Client: The target is a HIT domain-containing protein from Alphaproteobacteria.

Target sequence: MARFDLDERLDADTLPGGMLQLCMLRVMDDARFDWIVMVPRRAGLSELHDLPPPLRAILMEEIVGVSDRLKAATAAKKINVAMFGNMVPQLHIHVIARHENDAAWPGGAVGFGTRAPMDEAARKEKLDRLMPVLRPGLNTGSPSALF

Starting minibinder: DKDELLEQLIANEILFGIDYFKGDKKGMQKIKDFLKQMFKNKDENKDLYVFVMKELTEYFFGEEDPTDEEFEKKVKEYGGSSKEYVNVLIKMLD

Folding the sequences together gives this model.
């Protein structure tokens, strides 16, 4: 029986952002964009149609919630939602706040240019700004409030 | 259900802690201590204990939404008692 493990490339390129009912939330380590990666916590998922219909419904509600809250938190012009599996086959959903002055406007952010990793202070700032808004019931970008 | 929502939020935070503190021994010790305390107090909050343990079982072993019977079967497989099983899960955080 296979267990859920986050793909090594996703793990390397993103920061821990929390958990929803179905999805692990990750924040892209990229100064250029406020960029969430949602990963359904089920083993063996590569395509959207691999999810049973009840889980697809939960996934859509989680995407909608993250999209709505991310737009509010960033004052974004648009939210982009995309799935690409050619390099990382594990099913994952990009939810990206877009501004007319962002690095890639009006094109897509996925695959654009070179990721701009943040230093520790910038990582903390972004997690503290975004994750309390995207996760229900908690006010920090770290788990320490519970422990 | 309000109680189930709270249980889900707590389970989500434990899983977040596991992800967040990966490679951080001091941070992971906080998660381990919380799990030990939850087990110690399980008779006072049995529903929370069972909910969290099922979520961890699903996370570590891929047991999709286990029933009570399936959860107890897993406990027997990995230790034979609730105490032994909690220690198995805590060791998996190493």
């Amino acid at each position: 029986m296979a267990r859920f493990d986050l793909d090594e490339r996703l793990d390397a390129d993103t920061l821990p952002g929390g958990m929803l009912q179905l999805c692990m939330l990750r924040v892209m380590d990229d100064a250029r964009f406020d960029w969430i990666v949602m990963v359904p916590r089920r083993a063996g998922l590569s395509e959207l149609h691999d999810l049973p219909p009840p889980l697809r419904a939960i996934l859509m509600e989680e995407i909608v919630g993250v999209s709505d809250r991310l737009k509010a938190a960033t004052a974004a012009k648009k939210i982009n939602v995309a799935m690409f599996g050619n390099m990382v086959p594990q099913l994952h959903i990009h939810v990206i706040a877009r501004h007319e002055n962002d690095a890639a406007w009006p094109g897509g952010a996925v695959g654009f240019g070179t990721r701009a990793p943040m230093d520790e202070a910038a990582r903390k700032e972004k997690l503290d700004r975004l994750m309390p808004v995207l996760r229900p019931g908690l006010n920090t970008g770290s788990p320490s409030a519970l422990f | 259900d309000k109680d189930e929502l709270l249980e889900q939020l707590i389970a989500n935070e434990i899983l977040f802690g596991i992800d967040y503190f990966k490679g951080d021994k001091k941070g992971m010790q906080k998660i381990k201590d919380f799990l030990k305390q939850m087990f110690k107090n399980k008779d006072e909050n049995k529903d929370l204990y069972v909910f969290v343990m099922k979520e961890l079982t699903e996370y570590f072993f891929g047991e999709e939404d286990p029933t009570d019977e399936e959860f107890e079967k897993k406990v027997k497989e990995y230790g034979g008692s609730s105490k032994e099983y909690v220690n198995v899960l805590i060791k998996m955080l190493d």

Consultant: All structures and binding effects here are computed predictions, not measurements.

Client: The first trial changes the binder's leucine 15 to valine, phenylalanine 16 to tyrosine, tyrosine 59 to phenylalanine and glutamate 63 to isoleucine. What happens?

Consultant: Predicted binding falls sharply, leaving no reliable complex. In the starting binder, Leu15 touches target Met19, and Phe16 lies across target Pro16 to Gly18, Arg135 and Gly141 to Pro143. Tyr59 and Glu63 meet the target's Arg41 and Met1. No single mutation can be blamed.

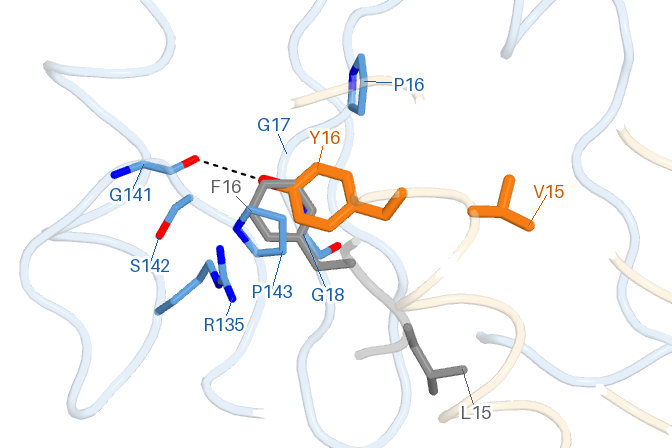
Phenylalanine 16 to tyrosine and leucine 15 to valine near target Pro16, Arg135 and Pro143, with old side chains gray, new ones orange and target residues blue. Here and below, any dashes link polar atoms that lie close in one sampled model; only those that persist from model to model count as bonds in the text.

Client: What about phenylalanine 34 to tyrosine, in the second helix?

Consultant: It is predicted to bind better and becomes the current lead. The ring moves from target Phe147 to Leu146, staying on the hydrophobic tail. The hydroxyl has no evident partner, so the gain may reflect better packing.

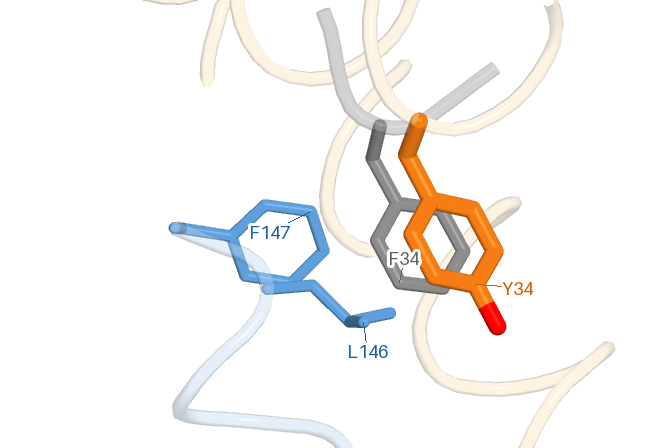
Phenylalanine 34 to tyrosine beside target Leu146 and Phe147.

Client: And phenylalanine 16 to isoleucine, in the first helix?

Consultant: The design is far less likely to bind, by the model, and its placement becomes uncertain. Phe16 covers target Pro16, Gly17, Gly18 and Arg135. Glycines leave backbone exposed, which probably suits a flat ring better than a branched chain.

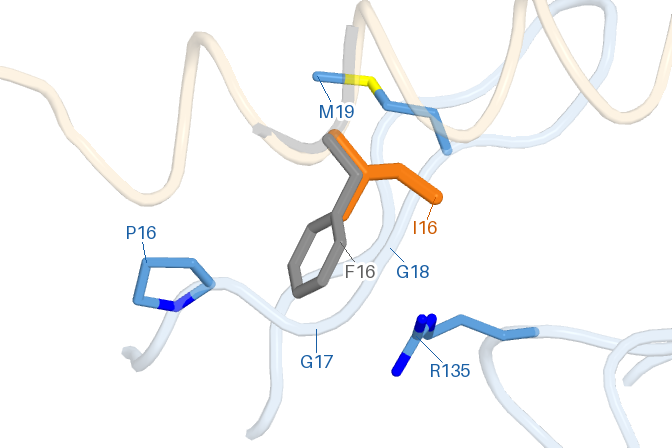
Phenylalanine 16 to isoleucine, overlaid on the earlier pose near target Gly17, Gly18 and Arg135.

Client: What does glutamine 8 to asparagine do?

Consultant: Computed binding goes down. The binder's Gln8 rests against target Gln21, while asparagine only grazes it. The same amide on a shorter chain apparently lacks the reach.

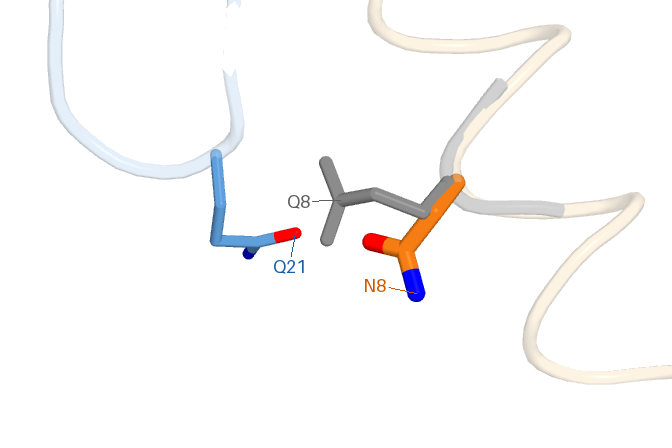
Glutamine 8 to asparagine beside target Gln21.

Client: How about glutamine 8 to glutamate, asparagine 12 to phenylalanine, tyrosine 34 to tryptophan and methionine 92 to threonine?

Consultant: They are predicted to weaken binding greatly, with no dependable pose. In the current lead, Asn12 hydrogen-bonds to the backbone of target Met19 and touches Leu20. Phenylalanine cannot make that bond, though the changes facing target Gln21, Leu146 and Arg3 may also contribute.

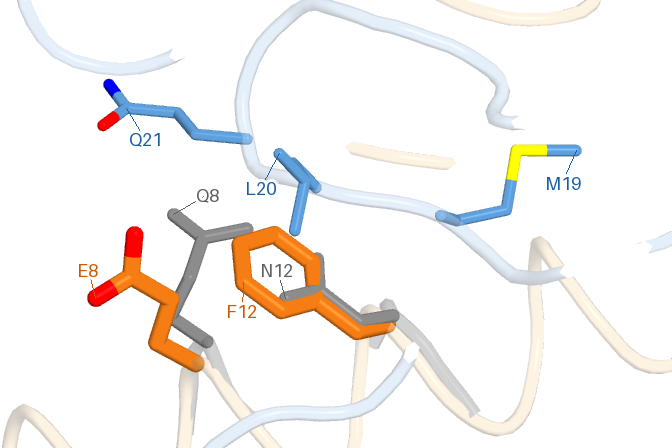
Asparagine 12 to phenylalanine and glutamine 8 to glutamate, overlaid on the earlier pose near target Met19, Leu20 and Gln21.

Client: Suppose we take glycine 17 to alanine, tyrosine 59 to phenylalanine and serine 82 to aspartate?

Consultant: Computed binding goes up, and this becomes the current lead. Glycine had no consistent contact, whereas Ala17 sets a methyl against target Pro143 and Phe147. Phe59 still leans on target Arg41, position 82 stays clear of the interface, and Tyr34 trades target Leu146 for Phe147. Alanine plausibly fills a gap and steadies the first helix, but its effect is not isolated.

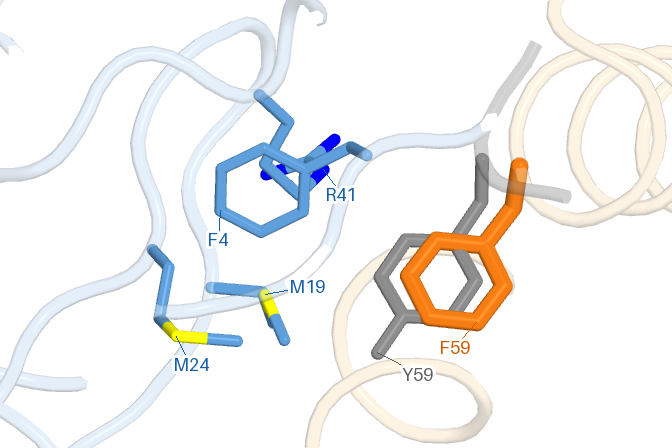
Tyrosine 59 to phenylalanine among target Phe4, Met19, Met24 and Arg41.

Client: What follows from asparagine 12 to serine, glutamate 13 to aspartate, tyrosine 34 to tryptophan and glutamate 64 to aspartate?

Consultant: Much worse binding is predicted, and the model cannot settle on a complex. The binder's Glu13 forms a salt bridge with target Arg135 and lies against Leu138 and Leu146, while its Glu64 pairs with target Arg42. Aspartate keeps the charge but shortens the reach, and serine may miss Asn12's hydrogen bond. The cause remains open.

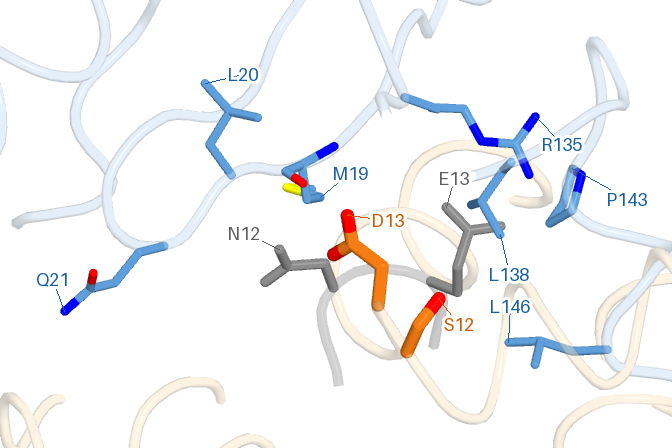
Glutamate 13 to aspartate and asparagine 12 to serine, overlaid on the earlier pose near target Met19, Arg135 and Leu146.

Client: And asparagine 12 to aspartate, tyrosine 34 to phenylalanine, phenylalanine 59 to tyrosine and valine 75 to methionine?

Consultant: Computed binding drops steeply, with no trustworthy pose. Both aromatic swaps restore starting residues, and Val75 has no regular target contact. Suspicion therefore falls on Asp12, which puts a charge against target Met19 and Leu20 and lacks asparagine's hydrogen-bond donor.

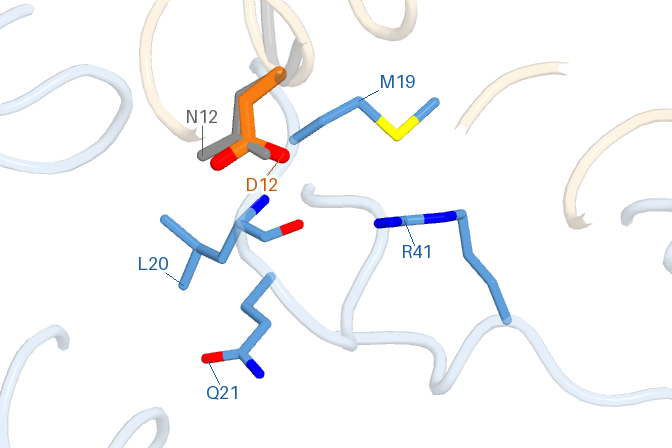
Asparagine 12 to aspartate, overlaid on the earlier pose near target Met19 and Leu20.

Client: What about phenylalanine 16 to asparagine?

Consultant: That is predicted to weaken binding severely, leaving the binder's position unresolved. A small polar amide probably cannot cover the surface from target Pro16 through Met19 and across to Arg135, Ser142 and Pro143. With isoleucine also faring badly, the ring's breadth seems to matter beyond its hydrophobicity.

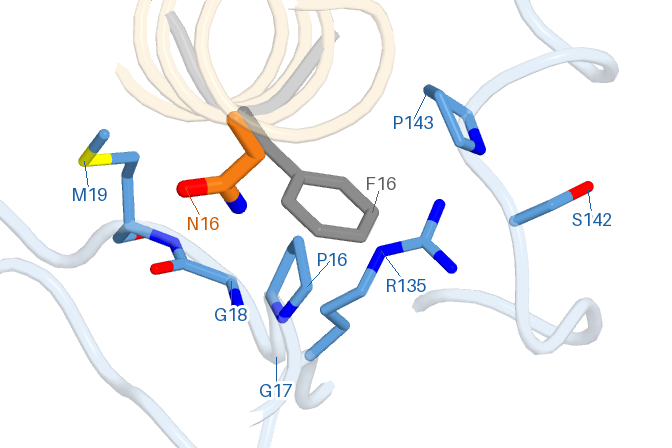
Phenylalanine 16 to asparagine, overlaid on the earlier pose near target Pro16, Arg135 and Pro143.

Client: Now asparagine 12 to phenylalanine, glutamate 13 to aspartate, tyrosine 20 to phenylalanine and glutamate 64 to aspartate?

Consultant: By the model, binding is far less likely, and no firm pose emerges. Asn12's hydrogen bond becomes impossible, and both acids facing target arginines shorten. The binder's Tyr20, which sits on target Pro16, Ser142 and Pro143, also loses its hydroxyl. These effects cannot be separated.

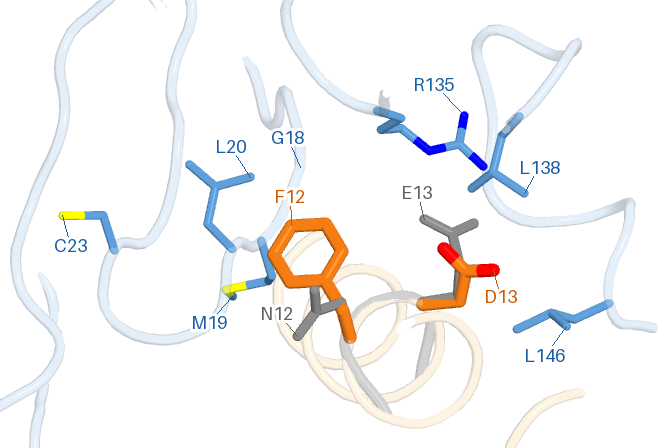
Glutamate 13 to aspartate and asparagine 12 to phenylalanine, overlaid on the earlier pose near target Met19, Leu20 and Arg135.

Client: What does asparagine 12 to valine do alone?

Consultant: Predicted binding collapses, and the complex is no longer well defined. Valine could suit the hydrophobic side chains of target Met19 and Leu20, but cannot hydrogen-bond to the backbone there. This suggests the amide helps hold the first helix in register.

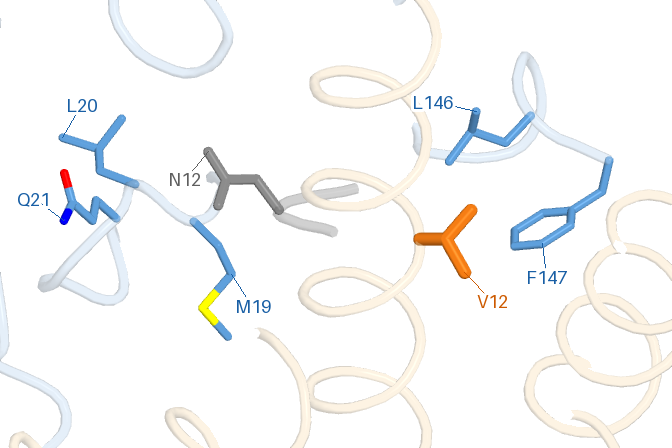
Asparagine 12 to valine, overlaid on the earlier pose near target Met19 and Leu20.

Client: How about glutamine 8 to glycine, asparagine 12 to glycine, phenylalanine 59 to histidine and glycine 62 to phenylalanine?

Consultant: The design is predicted to bind far worse, without a credible pose. The glycines remove the side chains meeting target Met19 to Gln21 and may loosen the helix. Histidine also brings a more polar ring to target Arg41, and Phe62 adds bulk to a loop skimming target Met1 and Ala2.

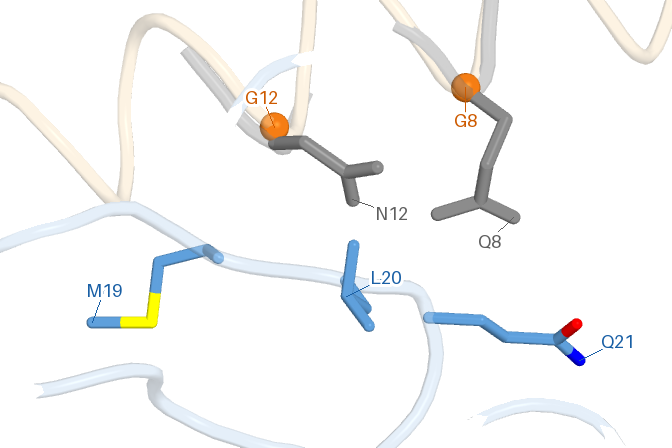
Asparagine 12 to glycine and glutamine 8 to glycine, overlaid on the earlier pose near target Met19, Leu20 and Gln21.

Client: And alanine 17 to phenylalanine, tyrosine 20 to phenylalanine, tyrosine 34 to tryptophan and glutamate 64 to serine?

Consultant: Computed binding goes down heavily, and the placement is unreliable. The binder's Ala17 and Tyr34 both touch target Phe147, so enlarging them could crowd that spot. Serine also gives up the charge pairing with target Arg42. Either could contribute.

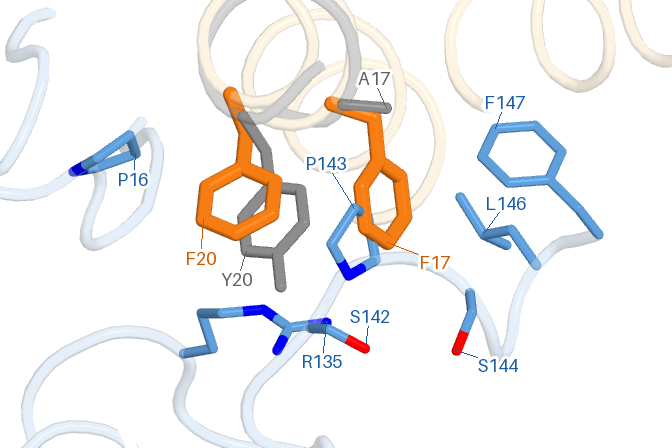
Alanine 17 to phenylalanine and tyrosine 20 to phenylalanine, overlaid on the earlier pose near target Pro16, Pro143 and Phe147.

Client: What about isoleucine 14 to valine, glutamate 64 to aspartate, proline 66 to leucine and methionine 92 to glutamate?

Consultant: Together they are predicted to strengthen binding, giving a new current lead. Val14 settles against target Leu146, which isoleucine only brushed, and the binder's Tyr34 regains that contact. Glu92 forms a salt bridge with target Arg3, which methionine scarcely reached. Asp64 keeps the bridge to target Arg42, and position 66 has no lasting contact. Meanwhile, the binder's Ile31 leaves target Phe147, and its Glu58 loses Arg42. The new packing and charge pair may outweigh those losses, but no mutation earns individual credit.

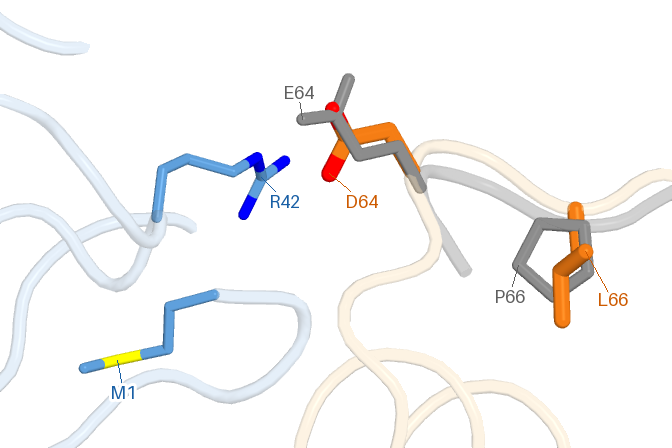
Glutamate 64 to aspartate and proline 66 to leucine, with target Met1 and Arg42.

Client: Then glutamate 13 to tyrosine, aspartate 19 to methionine and lysine 22 to asparagine?

Consultant: The model makes binding much less likely and finds no convincing complex. The original residues form salt bridges with target Arg135, Arg26 and Asp11, respectively. Every replacement is neutral, so lost charge pairing is a reasonable explanation, though it does not rank the bridges.

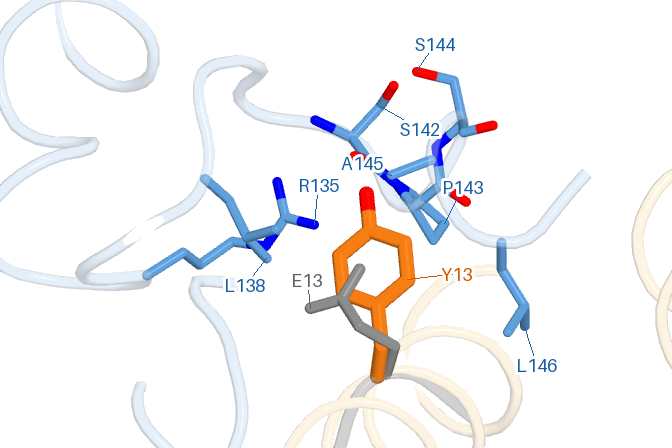
Glutamate 13 to tyrosine, overlaid on the earlier pose near target Arg135, Leu138 and Leu146.

Client: What comes of glutamine 8 to asparagine, tyrosine 20 to glutamate, phenylalanine 60 to tyrosine and phenylalanine 61 to isoleucine?

Consultant: Predicted binding is far weaker, with the pose in doubt. Glu20 puts a charge where a ring lay against target Pro16 and Pro143, probably a poor match. Asn8 was already unfavorable alone. The binder's Phe60 and Phe61 hardly reach target Arg3 and Ala2, so any effect there may involve its own fold.

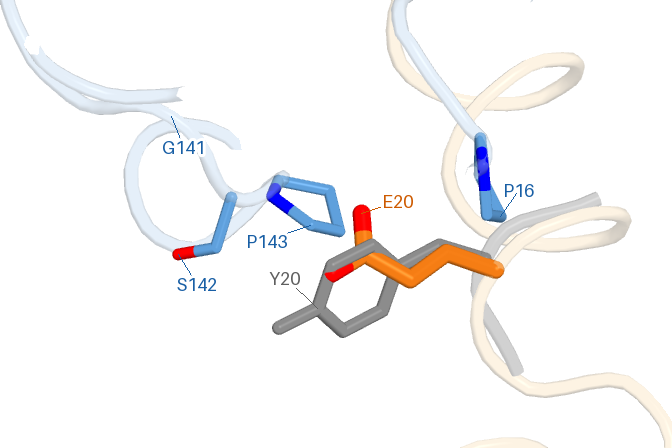
Tyrosine 20 to glutamate, overlaid on the earlier pose near target Pro16, Ser142 and Pro143.

Client: And glutamate 13 to glutamine, alanine 17 to serine, lysine 30 to arginine and phenylalanine 60 to tyrosine?

Consultant: This is predicted to bind much worse, with no secure placement. Gln13 lacks the charge for target Arg135, Ser17 brings a hydroxyl to nonpolar target Pro143 and Phe147, and Arg30 alters another contact with Phe147. Their shares are unknown.

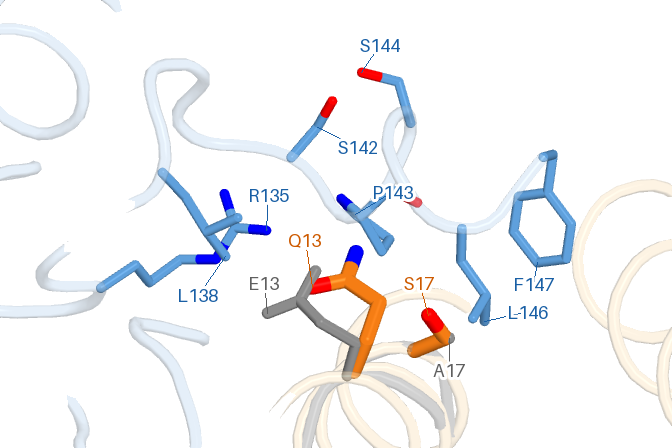
Glutamate 13 to glutamine and alanine 17 to serine, overlaid on the earlier pose near target Arg135, Pro143 and Phe147.

Client: Which design is best overall?

Consultant: The current lead, carrying Val14, Ala17, Tyr34, Phe59, Asp64, Leu66, Asp82 and Glu92. It is predicted to bind far better than the start, with a confidently modelled interface.

Its sequence: DKDELLEQLIANEVLFAIDYFKGDKKGMQKIKDYLKQMFKNKDENKDLYVFVMKELTEFFFGEDDLTDEEFEKKVKEYGGSDKEYVNVLIKELD

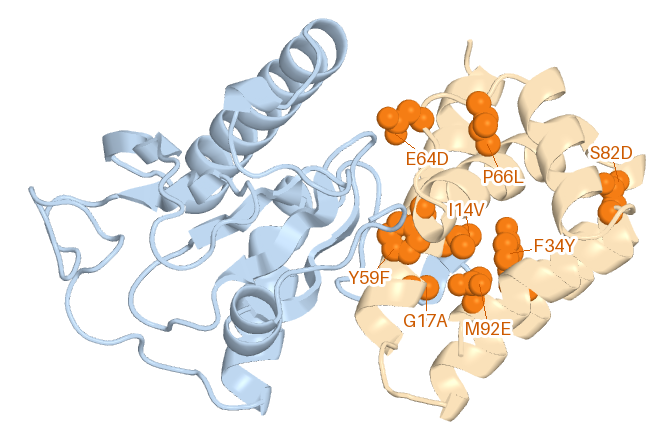
The final complex, with the target pale blue, the binder pale orange and side chains that differ from the start as orange spheres.

Client: So what does this target want from a binder?

Consultant: The predictions favor an interface carried by the first helix. The clearest preferences are a broad ring, Phe16, over the target's Pro16 to Gly18, and an amide, Asn12, bonding to its Met19 backbone. Gln8 supplies the length to reach target Gln21, and Tyr34 is preferred to phenylalanine at the target's hydrophobic tail.

Combined mutations give less certain support to compact, nonpolar Val14 and Ala17 against that tail, Tyr20 on the target's prolines, and a ring at 59 against target Arg41. They also favor acids at binder positions 13, 19, 64 and 92, facing target Arg135, Arg26, Arg42 and Arg3, with Lys22 facing target Asp11.

By the model, avoid replacing Phe16 or Asn12, or shortening Gln8. More tentatively, avoid crowding target Phe147, putting a charge at binder position 20, or neutralizing the salt bridges.